User: The target is a DUF2911 domain-containing protein from Bacteroidota.
Target sequence: MKNIIILCGAFLLLLTSNEVKSQSKKQKEVTIVYPKNNQKVRGTYKIYGGSEPNAVVKLSIISTYYKTNNNNGTKITKGEGPLKRLNRTYSLKTNRHGTWKIENIELTNAGYEESFVIKASDGKTAKTITVYDRTRPVLID
The starting binder is a minibinder of 72 residues.
Starting binder sequence: NQQLEEEEEALFEELLELFNQVPPQNEELDDMVYEAYEMFSNMDDEGVSEARRRRLIRMMRRLIRILRRILQ

Backbone model:
């Protein structure tokens, strides 16, 4: 009777010890390395960052801008807004080093003072940055 | 070599950590960091020469020195 109880207790301790040891591996959070938060942008960009190896990273870009108010063509001021652009979404996968990228992303204002909110998520963590194109639009007549 | 791989990974992590702390600077610095990121990302694609790995390590060490000076 006593020996059976002792053996059952030792067996359970072995099982719990193994599980505890395997849980100590550190976990990488999703990052956006470039562009940087609050960066001025204009043109075509690469967006890149990190996460866990072999992870799926969902990337979204939502932006808002203002129409131009052109008073006699000598001063361009902020007009109607904020107006929203269509949400751009992408599904990316990290490699064995935990790196991801996407190229050929246009970050150019559609009118006046566009803000681009860029969010990356690996399902466990998320990172959000905002970048801006504040270049003045050119009047084409 | 395992030791060289470990050094490479440590430098890459430090490079990105320092780069994250620097405010937006100039296009040249951003391009240099991207080159290092790309080299690291592709290091195992089709076999890796020791020369390529050492070149990446030298590039990252130089970038880390630049970034530390900016943060000083």
């Amino acid at each position: 009777m006593k020996n059976i109880i002792i053996l059952c207790g030792a067996f359970l301790l072995l099982l719990t010890s193994n599980e505890v040891k395997s849980q100590s591996k550190k976990q990488k959070e999703v990052t956006i390395v470039y562009p940087k938060n609050n960066q001025k942008v204009r043109g075509t960009y690469k967006i890149y960052g990190g996460s866990e190896p072999n992870a799926v990273v969902k990337l979204s870009i939502i932006s808002t801008y203002y129409k131009t108010n052109n008073n006699n063509g000598t001063k361009i001021t902020k007009g109607e807004g904020p107006l929203k652009r269509l949400n751009r979404t992408y599904s990316l996968k990290t490699n064995r080093h935990g790196t991801w990228k996407i190229e050929n992303i246009e970050l150019t204002n559609a009118g006046y003072e566009e803000s681009f909110v860029i969010k990356a998520s690996d399902g466990k963590t998320a990172k959000t940055i905002t970048v801006y194109d504040r270049t003045r639009p050119v009047l084409i007549d | 070599n395992q030791q060289l791989e470990e050094e490479e990974e440590a430098l890459f992590e430090e490079l990105l950590e320092l780069f994250n702390q620097v405010p937006p600077q100039n296009e040249e610095l951003d391009d240099m960091v991207y080159e290092a990121y790309e080299m690291f990302s592709n290091m195992d694609d089709e076999g890796v020469s020791e020369a390529r790995r050492r070149r990446l390590i030298r590039m990252m060490r130089r970038l880390i020195r630049i970034l530390r000076r900016i943060l000083q």
Structures and outcomes alike are computed: a model's scoring of the interface stands in for binding, and nothing here is measured. The first variant makes two substitutions in the binder, Y34E in helix 2 and D44E in the loop after it. How does it compare with the starting design?

Advisor: It scores below the starting design, which stays the current lead. The binder's Y34 packs on the target's K46 and Y48. E34 forms a salt bridge with K46 and still packs on Y48, so a charge contact is gained as an aromatic ring is lost. At the other site, D44 has a salt bridge with the target's R96 and a hydrogen bond to H97, while E44 hardly reaches R96. The loss of those polar contacts may outweigh the new one at K46, but the two changes aren't separated.

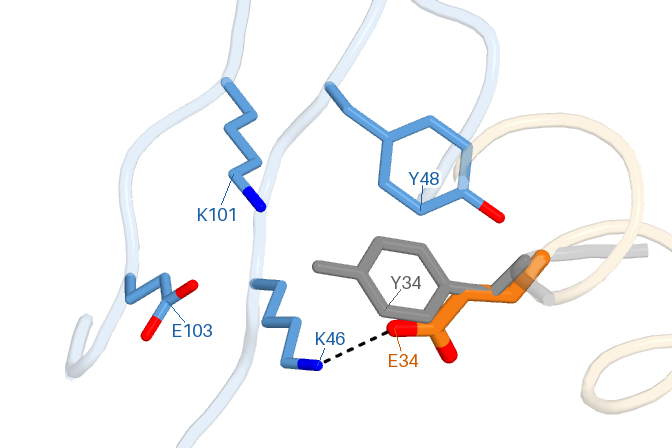
Close-up of Y34E near the target's K46, Y48, K101 and E103, with the old side chain in gray, the new one in orange and the target's residues in blue. Here and below, any dashes link polar atoms that lie close in one sampled model; some don't hold up in repeat predictions, and the text doesn't count them.

User: The next variant pairs L16F in helix 1 with Y37P in helix 2. What do they do?

Advisor: Predicted affinity falls sharply, and neither is kept. In the current lead, the binder's L16 packs on the target's V33. Y37 packs on the target's Y48, G49 and T99, and its side chain hydrogen-bonds to the backbone of G49 and W100. The variant has no reliable modelled complex, so its own contacts can't be read. A likely reason is that proline disrupts helices and also lacks tyrosine's ring and hydroxyl, though L16F may contribute.

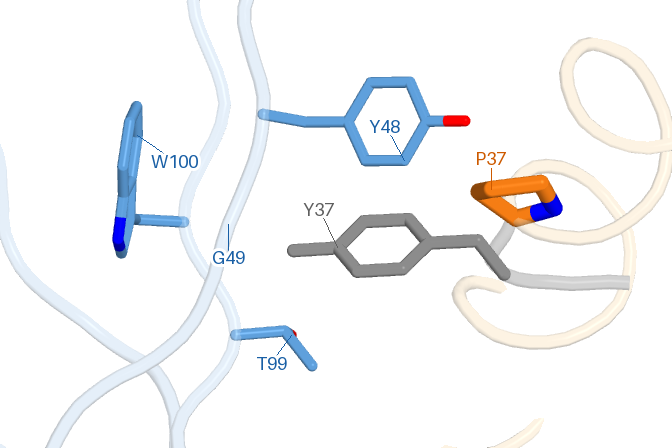
Close-up of Y37P, laid onto the earlier design's pose, near the target's Y48, G49, T99 and W100.

User: What about Y37A, combined with V22I in the loop between helices 1 and 2?

Advisor: This variant ranks far lower than the current lead, so both substitutions are dropped. V22 contributes a hydrogen bond from its backbone to the target's K36, a contact that doesn't depend directly on its side chain. Y37A cuts the tyrosine back to a methyl group, which can't supply the ring packing or the side-chain hydrogen bonds. That probably hurts, but the model again gives no dependable pose, and the pair was not split.

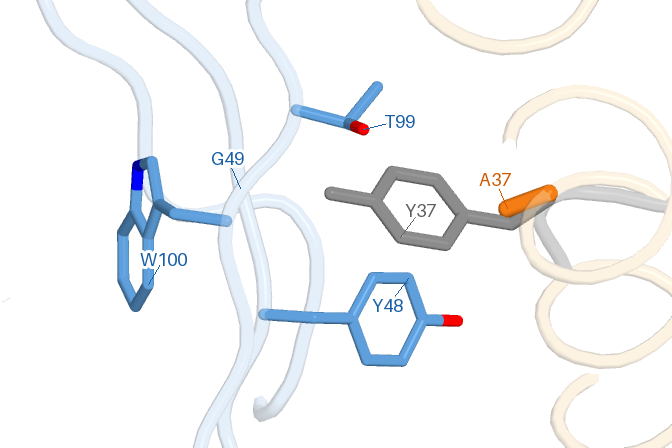
Close-up of Y37A, laid onto the earlier design's pose, near the target's Y48, G49, T99 and W100.

User: Now three substitutions together: E13T in helix 1, Q25N in the loop, and F40Y in helix 2. Where does this variant land?

Advisor: It scores above the starting design and becomes the current lead, carrying all three substitutions forward. The contacts at these sites change little. E13 only grazes the target's K26, and T13 has no lasting contact; position 25 has none before or after. F40 packs on the target's H97, and so does Y40. Tyrosine keeps the aromatic ring and adds a polar group, which suits a histidine neighbor, but these contacts don't show which substitution accounts for the gain.

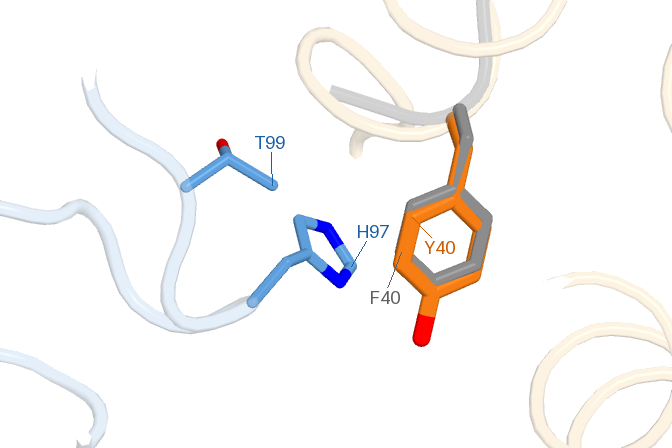
Close-up of F40Y near the target's H97 and T99.

User: From that lead, the next variant makes D30E, Y34F and Y40R, all in helix 2. What is the result?

Advisor: Computed binding goes down by a large margin, and the lead is unchanged. In the lead, the binder's D30 packs on the target's Y34. The binder's own Y34 packs on the target's K46, Y48 and K101 and also hydrogen-bonds to K101. Y34F keeps a ring but has no hydroxyl for that bond. Y40R replaces a ring beside H97 with a positive charge, close to the target's basic R96, which may be unfavorable. With no trustworthy pose, the blame can't be divided.

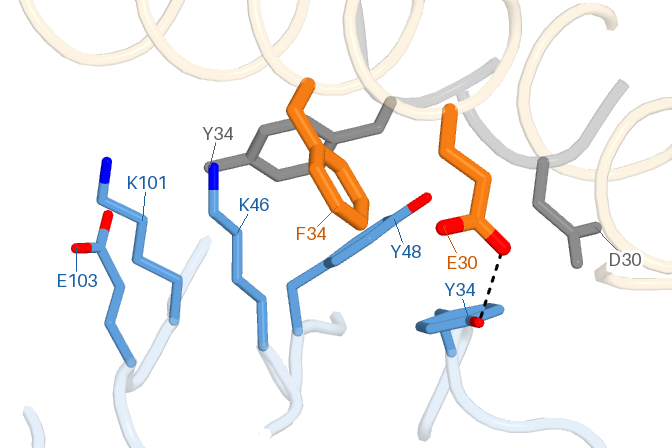
Close-up of Y34F and D30E near the target's Y34, K46, Y48, K101 and E103.

User: Suppose the lead instead takes F19L in helix 1, with D30T and Y34A in helix 2?

Advisor: That is computed to be strongly unfavorable, so none of the three is adopted. F19 packs on the target's V33 and K36, and its backbone hydrogen-bonds to K36. F19L keeps a greasy side chain but not an aromatic one, D30T removes a negative charge, and Y34A removes a whole ring from the patch around K46, Y48 and K101. The loss of so much side chain at position 34 is a plausible cause, yet the complex isn't modelled confidently enough to confirm it.

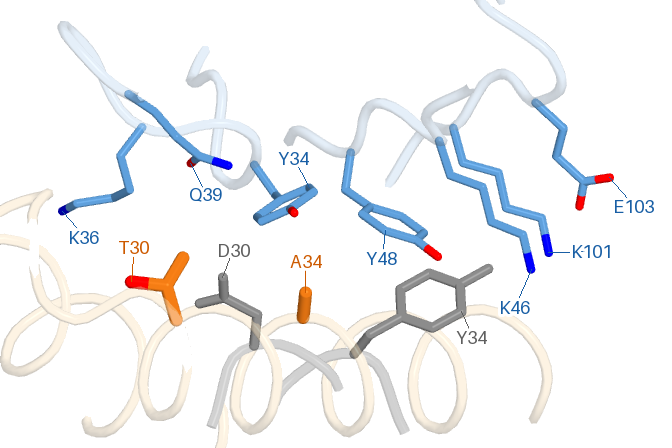
Close-up of Y34A and D30T near the target's Y34, K36, Q39, K46, Y48, K101 and E103.

User: Next come L16D in helix 1, V22N in the loop and Y40R in helix 2. How does the combination fare?

Advisor: It ranks far below the current lead, which stands. L16 packs on the target's V33, a hydrophobic pairing, and L16D puts a charge there instead. V22N alters the residue whose backbone bonds to K36, while Y40R again swaps the ring that packs on H97 for a positive charge. A charged group facing V33 is probably costly, but three changes and an uncertain pose leave each one's share unknown.

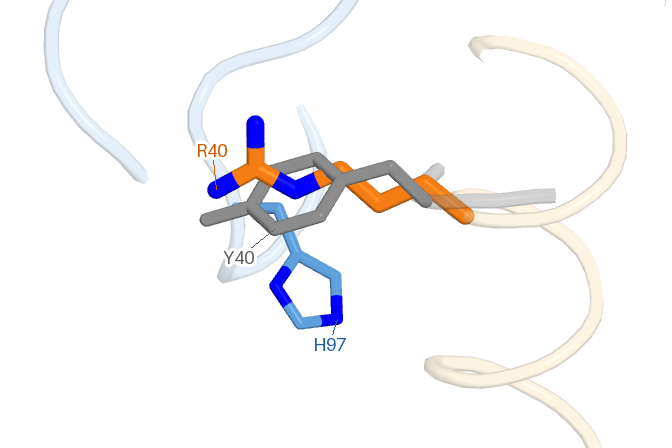
Close-up of Y40R, laid onto the earlier design's pose, near the target's H97.

User: How about Y37V in helix 2 with D45Y in the following loop?

Advisor: Predicted affinity drops a long way, and neither substitution is carried forward. Y37V retains some hydrophobic bulk but gives up the ring that packs on Y48, G49 and T99 and the hydroxyl group. D45 has a salt bridge with the target's R96 in the lead, and an uncharged tyrosine can't replace it. Either loss could matter. The variant's placement on the target is unclear, so the effects can't be told apart.

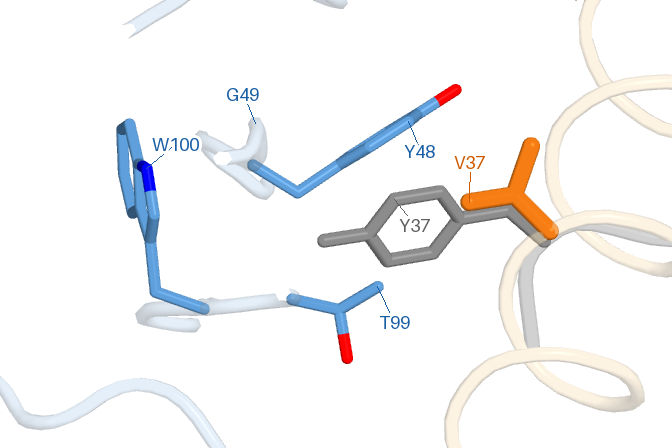
Close-up of Y37V, laid onto the earlier design's pose, near the target's Y48, G49, T99 and W100.

User: The next variant has F19Y in helix 1 and L63I in helix 3. What do the predictions say?

Advisor: The pair is computed to be favorable, and the variant becomes the current lead with both substitutions. Y19 keeps everything F19 has: packing on the target's V33 and K36, plus the backbone hydrogen bond to K36. Position 63 has no lasting target contact with either residue. Elsewhere, the binder's E9 gains a salt bridge with K28, and N25 gains a side-chain hydrogen bond to the backbone of K40. Those additions may help, but the contacts don't reveal how either substitution would produce them.

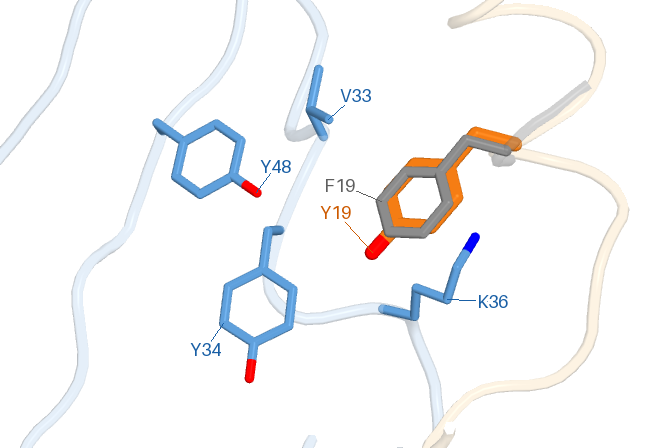
Close-up of F19Y near the target's V33, Y34, K36 and Y48.

User: On this lead, what happens with D30R and Y34A, both in helix 2?

Advisor: The variant scores far below the lead and is set aside. This time the pose can be read. R30 still packs on the target's Y34, as D30 does, whereas A34 only brushes Y48 and loses K46 and K101. New contacts do appear: N20 hydrogen-bonds to K127, Y37 packs on V33, and E38 forms a salt bridge with K46. N25 loses its bond to K40. The additions evidently don't compensate, and the missing ring at position 34 is a reasonable suspect.

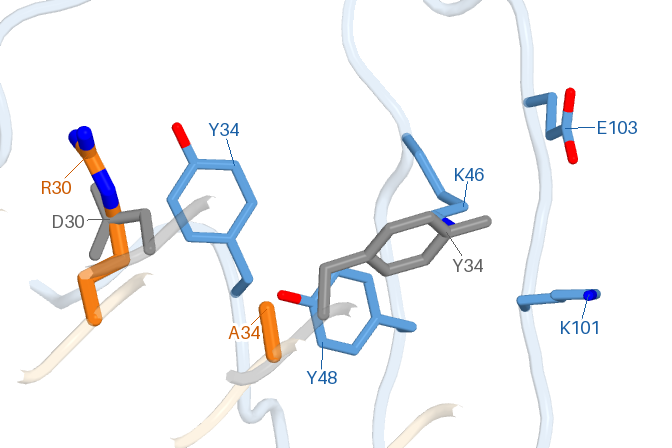
Close-up of Y34A and D30R near the target's Y34, K46, Y48, K101 and E103.

User: And N20Y in helix 1, with Y37R and E38G in helix 2?

Advisor: Computed binding falls steeply, so the lead doesn't change. N20 touches the target's K36 only lightly. Y37 supplies the packing on Y48, G49 and T99 and the bonds to G49 and W100, while E38 pairs with K101 in a salt bridge. Y37R trades the ring for a positive charge, and E38G deletes the negative charge facing K101. Both changes look ill-suited to a lysine-rich surface, though the variant's own contacts remain unresolved.

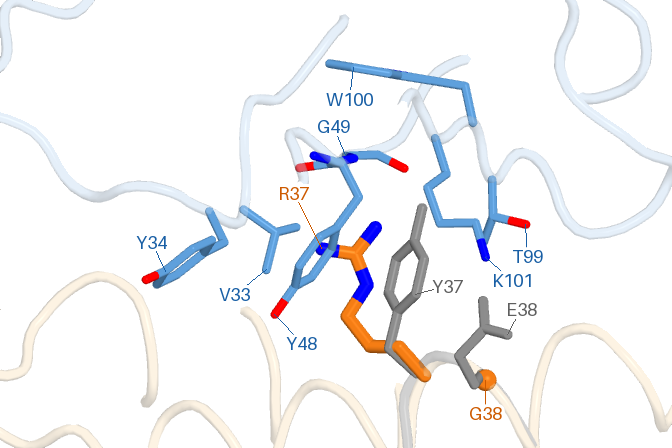
Close-up of Y37R and E38G, laid onto the earlier design's pose, near the target's V33, Y34, Y48, G49, T99, W100 and K101.

User: Next, Y19E in helix 1 is combined with Y37F in helix 2. Does the pose hold, and how does it rank?

Advisor: It ranks far lower, and the binder settles in a different pose; the lead is retained. E19 leaves V33 and K36 for K46 and Y48, with a salt bridge to K46 and hydrogen bonds to both residues. F37 now packs on the target's V33, Y34 and Y48, without the former bonds to G49 and W100. A negative charge can attract a lysine, so the new contacts make sense, but they don't rescue the prediction. Because the whole arrangement shifts, neither substitution can be judged alone.

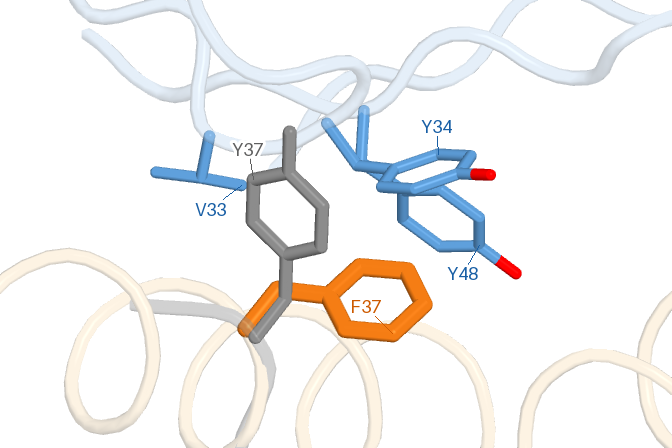
Close-up of Y37F, with the old binder laid onto the new pose, near the target's V33, Y34 and Y48.

User: What if Y37F comes instead with E28A, also in helix 2?

Advisor: There is essentially no change: the variant scores level with the lead, which is kept. Position 28 has no lasting target contact before or after. F37 still packs on Y48, G49 and T99 but loses the side-chain hydrogen bonds to the backbone of G49 and W100. This suggests the aromatic ring matters more than the hydroxyl here, with the caution that E28A could be hiding a small effect.

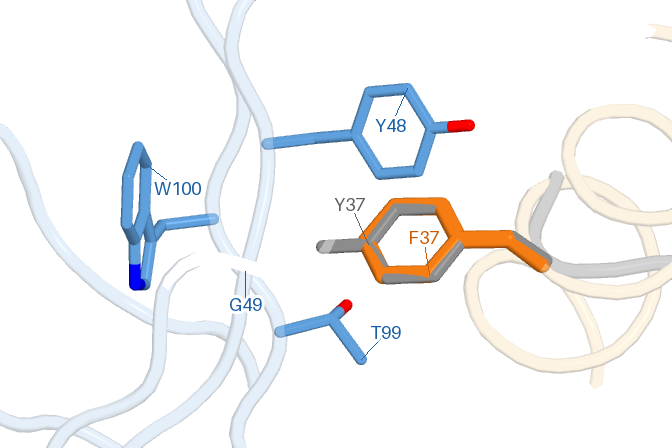
Close-up of Y37F near the target's Y48, G49, T99 and W100.

User: Now F12W in helix 1, with Y34W and Y40A in helix 2?

Advisor: This variant is computed to be highly unfavorable, and nothing is carried forward. F12 packs on the target's T99, but W12 has no lasting contact. W34 still packs on K46 and Y48, yet loses both the packing and the hydrogen bond at K101. A40 scarcely touches H97, and V22's backbone bond to K36 disappears. Contacts thin out at several places at once, which fits the drop without identifying a main cause.

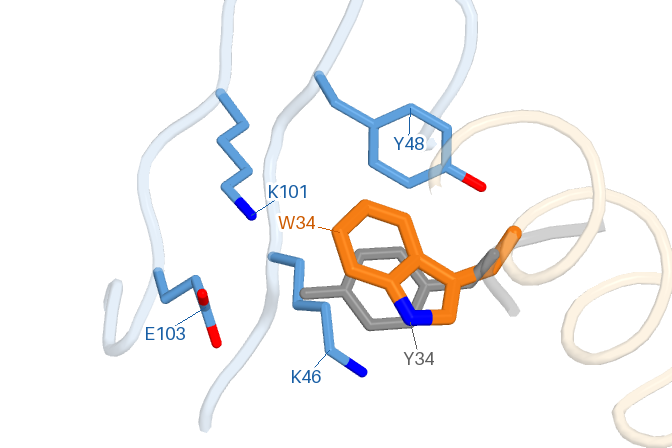
Close-up of Y34W near the target's K46, Y48, K101 and E103.

User: The following variant takes N25G in the loop and E38L in helix 2. What changes?

Advisor: Its rank barely moves, so the existing lead stays. G25 has no side chain to make N25's hydrogen bond to the backbone of K40. L38 exchanges E38's salt bridge with K101 for packing on the same lysine, and Y34 loses its hydrogen bond to K101. Leucine can pack against the hydrocarbon part of a lysine side chain, which may offset the lost charge pairing. On this evidence, neither N25's bond nor E38's salt bridge looks indispensable.

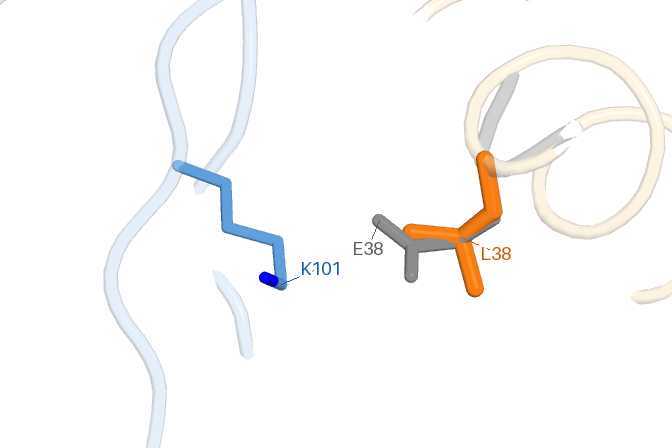
Close-up of E38L near the target's K101.

User: Y19F would restore the original residue in helix 1. What does it do alongside N25T and D44V in the loops?

Advisor: Predicted affinity falls heavily, and the modelled pose changes, so the lead keeps Y19, N25 and D44. F19 packs on K46 and Y48 rather than on V33 and K36. T25 makes backbone hydrogen bonds to K101 and E103 and another hydrogen bond to K101. D44 only skims R96 and H97, and V44 has no lasting contact. The contacts don't explain why the binder relocates, and F19 on its own shouldn't be blamed.

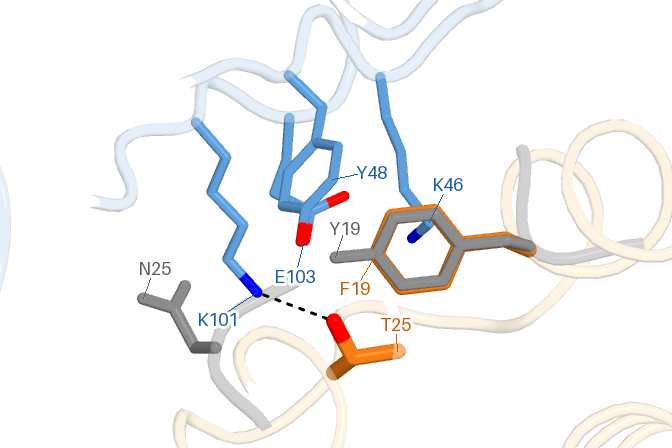
Close-up of Y19F and N25T, with the old binder laid onto the new pose, near the target's K46, Y48, K101 and E103.

User: And N20K in helix 1 with Y37I in helix 2?

Advisor: It scores far below the lead, and both substitutions are rejected. N20K adds a positive charge near the target's K36, where like charges may repel. Y37I offers hydrophobic bulk but no ring to pack on Y48, G49 and T99, and no hydroxyl to bond with the backbone of G49 and W100. No dependable pose emerges, so the two effects remain entangled.

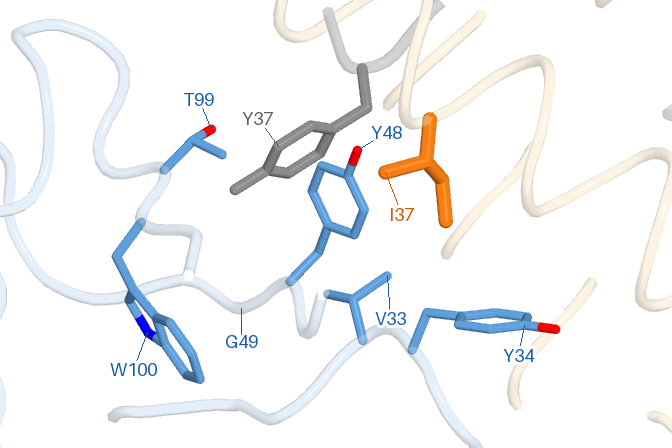
Close-up of Y37I near the target's V33, Y34, Y48, G49, T99 and W100.

User: Which design is the overall best, then?

Advisor: It is the lead that carries E13T, F19Y, Q25N, F40Y and L63I, and it is computed to rank far above the starting design.
Final binder sequence: NQQLEEEEEALFTELLELYNQVPPNNEELDDMVYEAYEMYSNMDDEGVSEARRRRLIRMMRRIIRILRRILQ

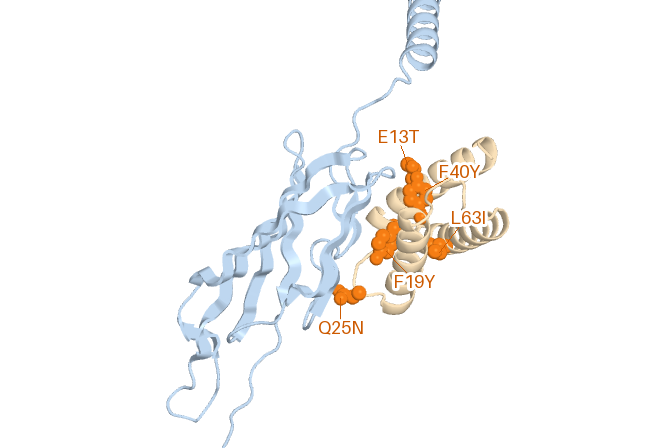
The whole final complex, with the target in pale blue, the binder in pale orange and the side chains that differ from the start as orange spheres.

User: What does this target want from a binder?

Advisor: The predictions favor an aromatic residue at binder position 37, facing the target's Y48, G49 and T99. Phenylalanine holds level with tyrosine when the pose is kept, while proline, alanine, valine, arginine and isoleucine all appear in variants that fall far behind, each with other substitutions.

At position 34, tyrosine is the safest choice, as it combines packing on K46, Y48 and K101 with a hydrogen bond to K101. Glutamate, phenylalanine, alanine and tryptophan all occur in lower-ranked variants, though never alone. Position 40 favors an aromatic side chain against H97, with tyrosine in the best design; arginine and alanine appear only in poor combinations.

In helix 1, L16 offers a hydrophobic match to V33, and Y19 packs on V33 and K36. The advantage of tyrosine over phenylalanine at 19 is uncertain, because F19Y arrives with L63I and its reversal comes with two other changes. In the loop, V22's backbone bond to K36 is worth preserving.

The target's lysines and R96 favor acidic or neutral partners over added positive charge. E38 pairs well with K101, but leucine seems tolerable. A new salt bridge is no guarantee: Y34E and Y19E each gain one with K46, yet their variants rank lower. The predictions favor keeping the aromatic contacts first, then adding charge pairs around them, and avoiding small or positively charged replacements at positions 34, 37 and 40.